# Mutating a minibinder against RsfS

The target was ribosomal silencing factor RsfS from Desulfonatronospira.

Target sequence: MTQSRKKSPSPMEQKLHHLAGALHEKKATDLYALDVTVYCSAFEGLILATAQSERHARSLADHLLEVAHGQNWDYLGMEGYQQAGWILLDFNDILVHIFQEEHRSFYNLEGFWNRGLSIALDLPENDHA

Starting minibinder: SNEFRKELLIPIEFYQRQAVKTIEEMIDVIENGDGGNAEEKLAKLADKLRKLIDKIAALKGML

This is the structural model for those sequences.
Amino acid sequence: MTQSRKKSPSPMEQKLHHLAGALHEKKATDLYALDVTVYCSAFEGLILATAQSERHARSLADHLLEVAHGQNWDYLGMEGYQQAGWILLDFNDILVHIFQEEHRSFYNLEGFWNRGLSIALDLPENDHA
Amino acid sequence: SNEFRKELLIPIEFYQRQAVKTIEEMIDVIENGDGGNAEEKLAKLADKLRKLIDKIAALKGML
Repeated sequence: MTQSRKKSPSPMEQKLHHLAGALHEKKATDLYALDVTVYCSAFEGLILATAQSERHARSLADHLLEVAHGQNWDYLGMEGYQQAGWILLDFNDILVHIFQEEHRSFYNLEGFWNRGLSIALDLPENDHA
Repeated sequence: SNEFRKELLIPIEFYQRQAVKTIEEMIDVIENGDGGNAEEKLAKLADKLRKLIDKIAALKGML
């Protein structure tokens, strides 16, 4: 009998996977999920996502708020919803950035990867269905 | 490094703005609150403000 070979994810990892999965389900692209606990005490996880339009970005943000409400997670604020070029949401231990593609190029996202400051989490890819 | 510092400034500024909004909301409750739950609202806003201030301090300490 084979037991699960993976340890259960921490509460933060479970929450982060849930948020990233919700973004993926609603067709966000270029999803990155980072564990930043080695370098940061203000939050533990960072999620970056790309939206294809203002309406799509707002829809992603709305969906995350619904998920967080249903899970009874803390919510400390949101910015950028009206303009929707860049929406920032804080769920206390996880900070989520939703960019339209043109705004994403203004930020050096590779800096997190090239510095070794965080560990990327695996995110589901599109399946064949 | 300069790029790490720039990346930290974004959430610092976000939390600063959320703190200002929270303070403005508290002032509004004080000036215009007329319900039996004004004290409860202020307590919740103060708790949120403490969390925001702690985040700002933590991020600034990383600079």

Nothing was measured experimentally: all structures and binding effects were computational predictions.

## Step 1: Lys51 to Phe and Lys55 to Trp

The predicted verdict on Lys51 to Phe with Lys55 to Trp was greatly reduced binding. On binder helix 2, Lys51 had formed a salt bridge with target Asp74, while Lys55 had paired with target Asp90 and hydrogen-bonded to the backbone of target Ala42 and Asn92. The variant could not be placed reliably, plausibly because bulky, neutral rings could not replace those charge pairs. The starting design remained the current lead.

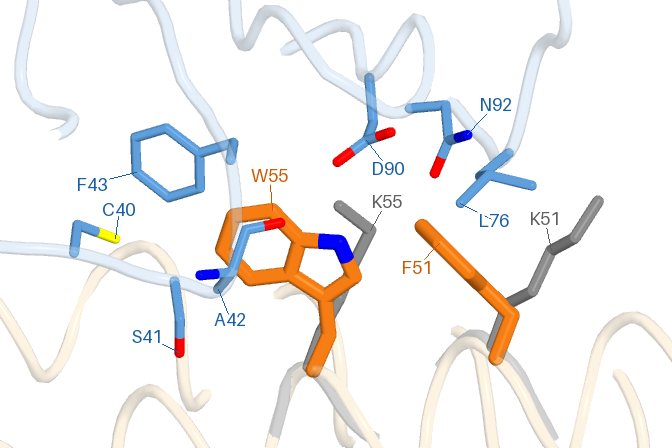
Lys51 to Phe and Lys55 to Trp laid onto the earlier pose, with old side chains gray, new ones orange, and target residues including Ala42, Asp90 and Asn92 blue. Each close-up shows one of several predicted models, with close polar atoms joined by dashes; only those that persist from model to model count as bonds in the text.

## Step 2: Ile10 to Gln and Phe14 to Tyr

Ile10 to Gln with Phe14 to Tyr sharply weakened predicted binding. On binder helix 1, Ile10 had rested against target Trp86 and Tyr107, and Phe14 against target Gly77, Met78, Glu79, Leu88 and Asp90. No dependable pose emerged. Added polarity probably suited this largely hydrophobic patch poorly, though either mutation could have been responsible.

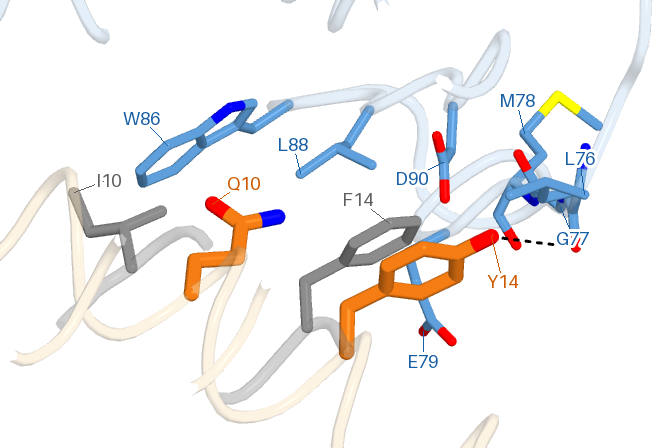
Ile10 to Gln and Phe14 to Tyr, with target Met78, Trp86, Leu88 and Asp90.

## Step 3: Gln18 to Arg and Lys51 to Glu

Introduced into the binder, Gln18 to Arg and Lys51 to Glu gave a predicted affinity that was roughly conserved. The pose shifted, however. Binder Gln18 had only grazed target residues Leu76 to Glu79, whereas Arg18 reached target Asp90 and the backbone of Ala42 and Asn92. Binder position 51 traded its salt bridge with target Asp74 for hydrogen bonds to target Ser41. The exchanges appeared to balance, and neither mutation was kept.

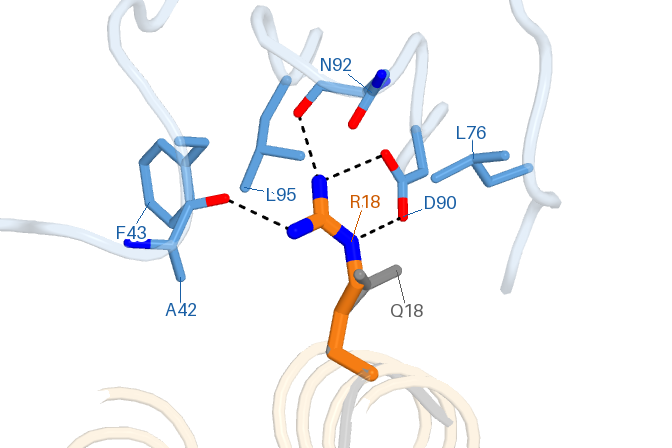
Gln18 to Arg, with the old binder laid onto the new pose beside target Ala42, Asp90 and Asn92.

## Step 4: Ser1 to Gln

Compared with the current lead, Ser1 to Gln produced about equivalent modelled binding. Neither side chain at the binder's N-terminus made lasting contact with the target, which probably explained the indifference. Ser1 stayed.

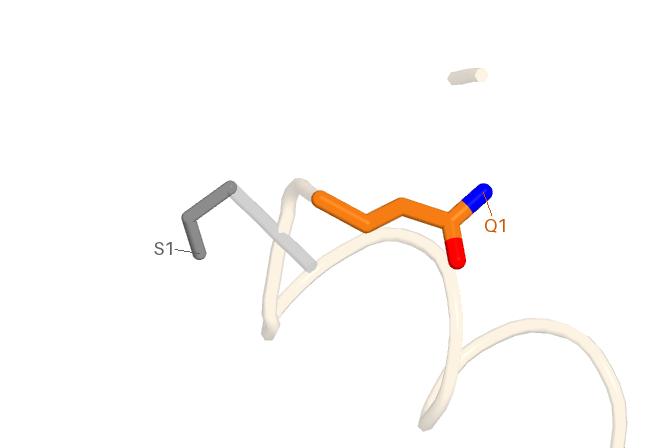
Ser1 to Gln, with the old binder laid onto the new pose and no target residue close enough to draw.

## Step 5: Arg17 to Tyr

Note on Arg17 to Tyr: predicted binding went down. Arg17, on binder helix 1, had lain against target Glu79 and formed a salt bridge with it. The tyrosine variant had no trustworthy pose, suggesting that the charge pair helped to position the helix. Arg17 was retained.

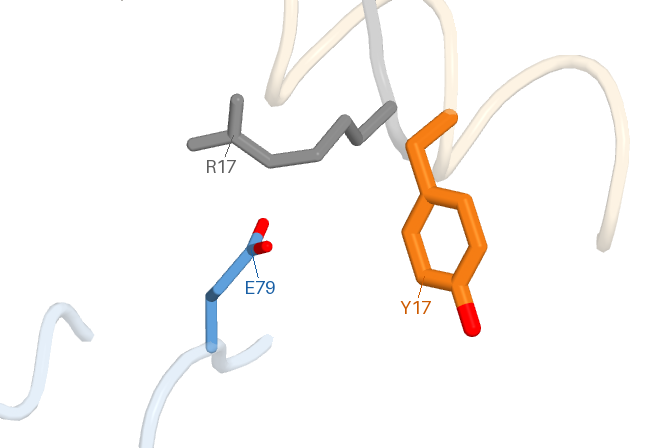
Arg17 to Tyr beside target Glu79.

## Step 6: Gln18 to Asn and Leu52 to Met

Gln18 to Asn with Leu52 to Met was computed to be about binding-neutral. Binder Asn18 gained a hydrogen bond to target Glu79, while Met52 on helix 2 only brushed target Leu76, as leucine had. Binder Lys55 lost its salt bridge with target Asp90, perhaps cancelling the gain. The pair was set aside.

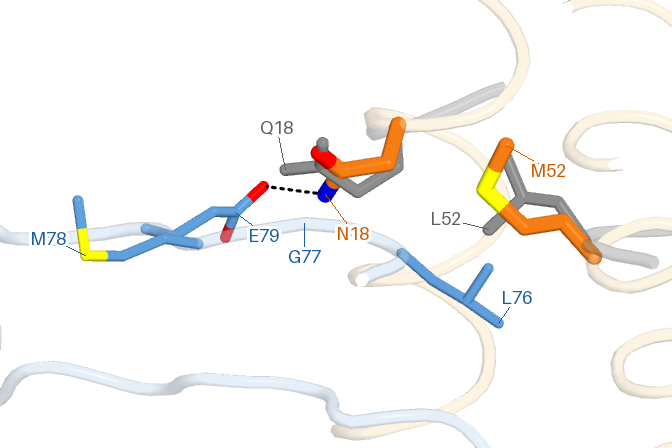
Gln18 to Asn and Leu52 to Met, with target Leu76, Gly77, Met78 and Glu79.

## Step 7: Glu7 to Tyr and Asp47 to Arg

The computed verdict on Glu7 to Tyr with Asp47 to Arg was improved binding. On binder helix 1, Glu7 had touched target Phe112. Tyr7 kept that contact, extended to target Leu109 and Asn108, and hydrogen-bonded to the latter. An aromatic ring plausibly suited the leucine and phenylalanine better than a carboxylate did. Position 47 on binder helix 2 made no persistent target contact either way, though its contribution was not tested separately. Both mutations entered the current lead.

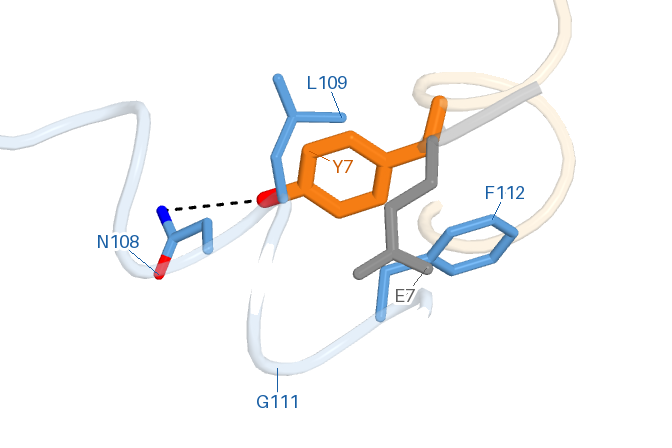
Glu7 to Tyr near target Asn108, Leu109 and Phe112.

## Step 8: Leu9 to Lys

Leu9 to Lys weakened modelled binding. Neither residue at this position on binder helix 1 engaged the target consistently, and the only change noted was a new contact between binder Phe4 and target Arg115. The contacts did not explain the loss. Leu9 stayed.

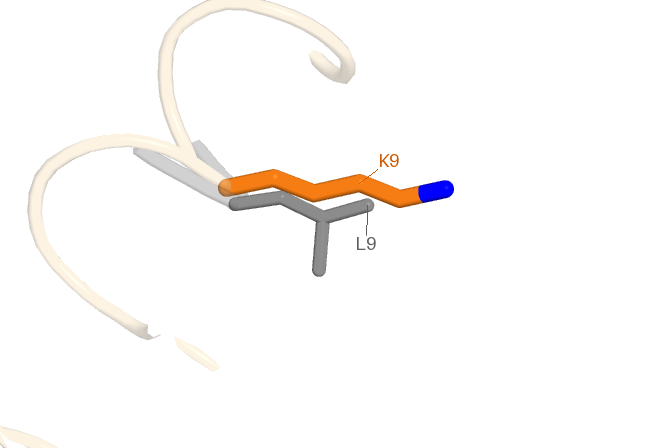
Leu9 to Lys, with no target residue near enough to show.

## Step 9: Phe4 to Thr and Ile10 to Met

Introduced into helix 1, Phe4 to Thr and Ile10 to Met gave a predicted affinity that was severely compromised. In the current lead, Phe4 leaned on target Phe112 and Ile10 on target Trp86. The variant found no convincing placement. Removing an aromatic ring, or exchanging a branched side chain for a flexible one, may have loosened this hydrophobic packing.

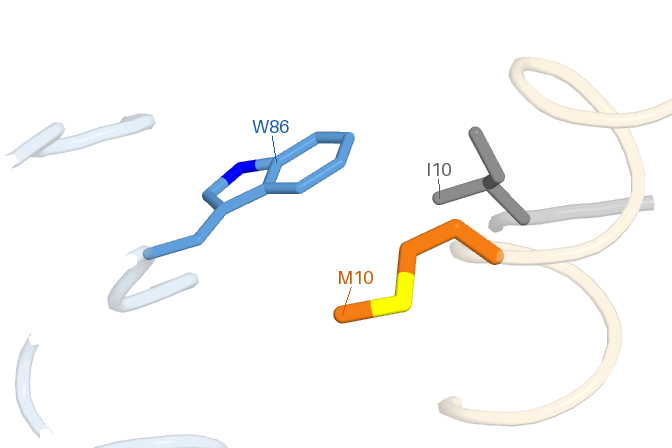
Ile10 to Met beside target Trp86.

## Step 10: Arg17 to His and Met62 to His

Compared with the current lead, Arg17 to His with Met62 to His produced far looser predicted binding. Binder Arg17 had paired with target Glu79, and Met62, at the end of helix 2, had nestled against target Tyr39 and Cys40. The new pose was too uncertain to interpret. Histidine, short and mostly neutral, was probably a poor substitute for the charge of arginine, the nonpolar chain of methionine, or both.

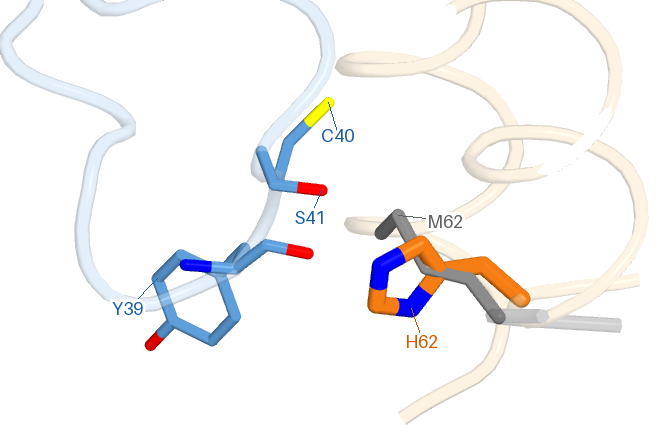
Met62 to His near target Tyr39, Cys40 and Ser41.

## Step 11: Tyr7 to Gln

Note on Tyr7 to Gln: computed binding went down steeply. Binder Gln7 still touched target Phe112 but gave up target Asn108 and Leu109, and binder Tyr15 lost its hydrogen bond to target Asp90. Since binder Arg47 was still present, this step showed that the tyrosine itself mattered, probably through the broad packing surface of its ring. Tyr7 was retained.

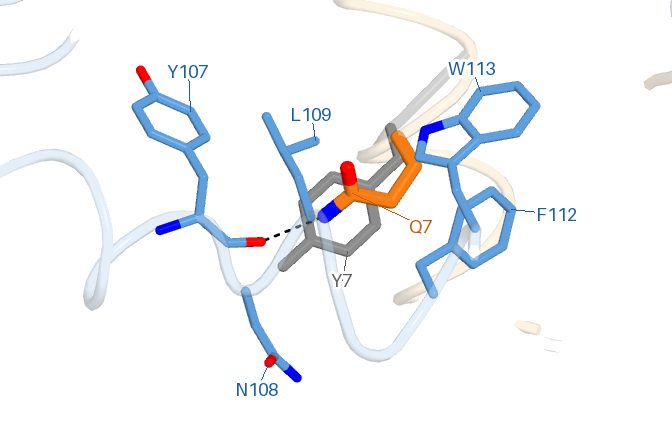
Tyr7 to Gln, with target Asn108, Leu109, Phe112 and Trp113.

## Step 12: Pro11 to Leu

Pro11 to Leu was a large gain for predicted binding. Pro11, within binder helix 1, had scarcely reached target Phe43 and Leu95. Leu11 packed against both, and against target Leu88. It probably filled a hydrophobic space, and it may also have steadied the helix by restoring the backbone hydrogen-bond donor that proline lacks.

Other contacts adjusted. Binder Glu3, Phe4 and Tyr7 picked up target Phe112, Trp113 and Trp86, respectively, while binder Tyr7, Tyr15 and Met62 lost their packing with target Asn108, Phe43 and Tyr39. Leu11 joined Tyr7 and Arg47 in the current lead.

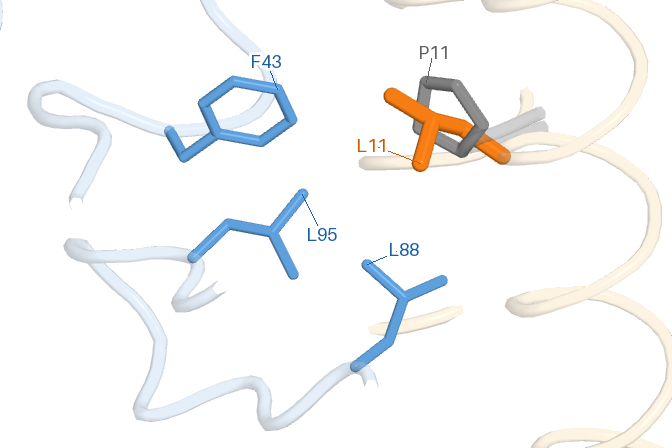
Pro11 to Leu, with target Phe43, Leu88 and Leu95.

## Step 13: Lys6 to Gln and Met26 to Gln

The predicted verdict on Lys6 to Gln with Met26 to Gln was essentially unchanged binding. Both positions on binder helix 1 lacked stable target contacts before and after. Binder Tyr7 stopped packing against target His97, at no evident cost. Neither mutation was carried forward.

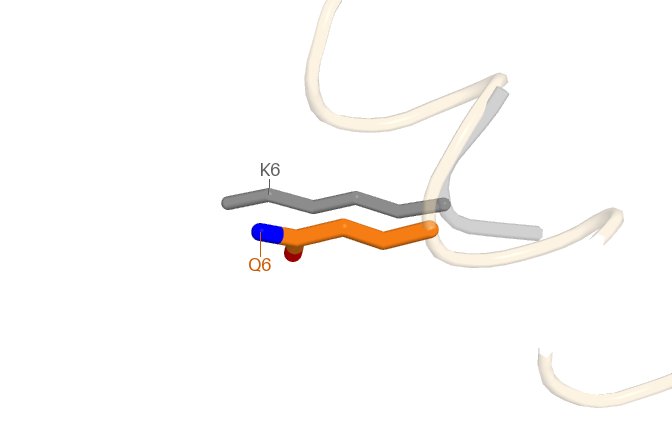
Lys6 to Gln, with no target residue within drawing range.

## Step 14: Lys55 to Gln

Lys55 to Gln greatly weakened predicted binding. Binder Gln55 kept the packing and backbone hydrogen bond with target Ala42, but lost target Leu76, Asn92 and the salt bridge with Asp90. Binder Tyr15 also let go of target Asp90. New hydrogen bonds from binder Lys48 and Lys51 to target Leu76 and Asn92 did not compensate. The charge and reach of lysine seemed to organize this region, and Lys55 stayed.

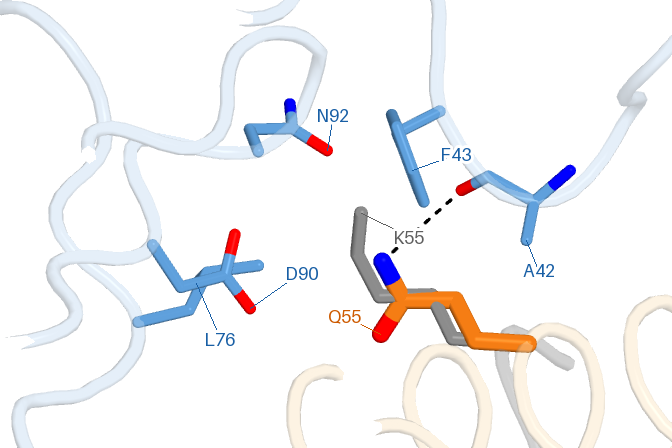
Lys55 to Gln near target Ala42, Leu76, Asp90 and Asn92.

## Step 15: Glu13 to Gln

Introduced into the binder, Glu13 to Gln left the computed affinity roughly conserved. Neither residue at this helix 1 position held a contact with the target, so its negative charge appeared dispensable. The current lead was unchanged.

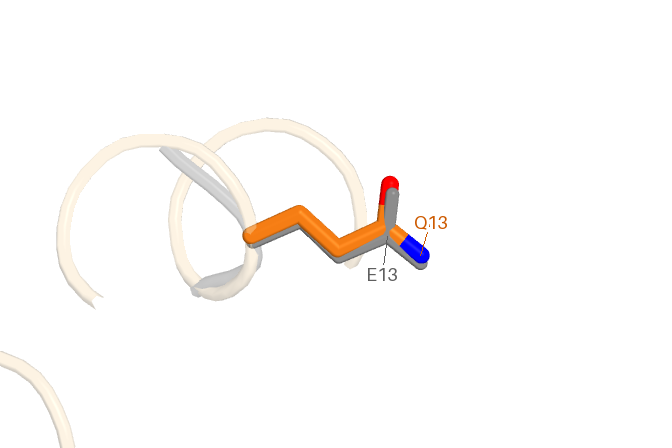
Glu13 to Gln, with no target residue close enough to appear.

## Step 16: Tyr7 to His and Leu59 to Tyr

Compared with the current lead, Tyr7 to His with Leu59 to Tyr produced much looser modelled binding. By now binder Tyr7 sat among target Trp86, His97, Leu109, Phe112 and Trp113, with a hydrogen bond to His97. The smaller His7 reached only target Tyr107 and Leu109. On binder helix 2, Tyr59 kept leucine's contact with target Ala42 and added target Phe43, which binder Leu11 no longer touched. An underfilled aromatic site, crowding near target Phe43, or both could have caused the loss.

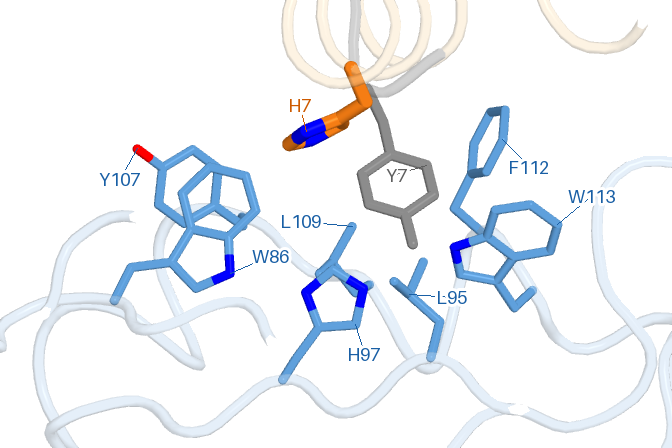
Tyr7 to His, with target Trp86, His97, Tyr107, Leu109 and Phe112.

## Step 17: Glu3 to Asn and Leu59 to Tyr

Note on Glu3 to Asn with Leu59 to Tyr: predicted binding went down sharply. Asn3 on binder helix 1 touched target Phe112 just as glutamate had. Binder Tyr59 again reached target Phe43 while Leu11 lost it, and binder Lys55 and Ala58 lost their packing with target Ala42 and Ser41, respectively. The recurrence suggested that the bulky ring displaced better contacts, although Tyr59 was never tested alone. Both mutations were dropped.

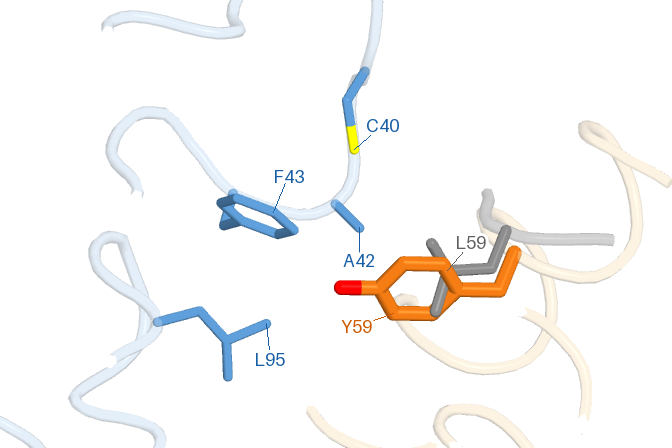
Leu59 to Tyr near target Cys40, Ala42, Phe43 and Leu95.

## Step 18: Lys55 to Asn and Ala58 to Gln

Lys55 to Asn with Ala58 to Gln was a loss for predicted binding. Binder Asn55 merely touched target Ala42, without lysine's salt bridge or backbone hydrogen bonds. On the same helix, Gln58 exchanged alanine's packing with target Ser41 and Ala42 for a hydrogen bond to Ser41. Binder Lys51 gained a hydrogen bond to the backbone of target Ala42 but lost its pairing with target Asp74. The new bonds apparently fell short of replacing the charge pairs, and the current lead stood.

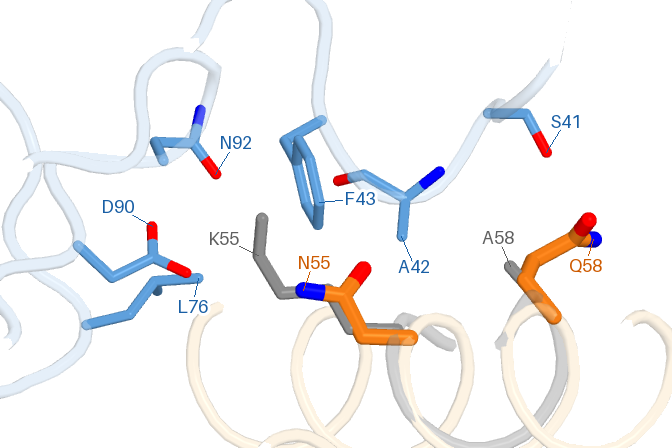
Lys55 to Asn and Ala58 to Gln, with target Ser41, Ala42, Asp90 and Asn92.

## The resulting design

The best design came from step 12 and carried Glu7 to Tyr, Pro11 to Leu and Asp47 to Arg. It was predicted to bind far better than the start, with a confidently modelled interface.

Final sequence: SNEFRKYLLILIEFYQRQAVKTIEEMIDVIENGDGGNAEEKLAKLARKLRKLIDKIAALKGML

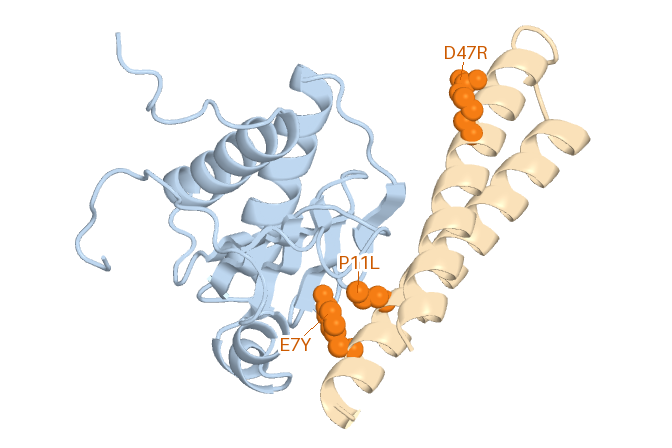
The whole final complex, with the target pale blue, the binder pale orange, and side chains that differ from the start as orange spheres.

## What RsfS wanted from a binder

On binder helix 1, the predictions favored hydrophobic and aromatic side chains. The clearest cases were leucine at position 11, against target Phe43, Leu88 and Leu95, and tyrosine at 7, among target Trp86, His97, Leu109, Phe112 and Trp113. Binder Phe4, Ile10 and Phe14 extended this face, although their importance was inferred only from paired mutations.

The predictions also favored long, positive side chains opposite the target's acids: binder Lys55 for target Asp90, supported by a hydrogen bond from binder Tyr15, and binder Arg17 for target Glu79. Evidence for binder Lys51 was weaker, since a variant reversing its charge alongside Arg18 fared about as well in another pose.

The changes to avoid, by these predictions, were neutral residues at binder positions 17 and 55, smaller polar residues at 7, and probably added polarity on the hydrophobic face or a bulky ring at 59. Mutations away from the interface mostly made little difference, but Leu9 to Lys showed that even a position without target contacts could cost predicted binding.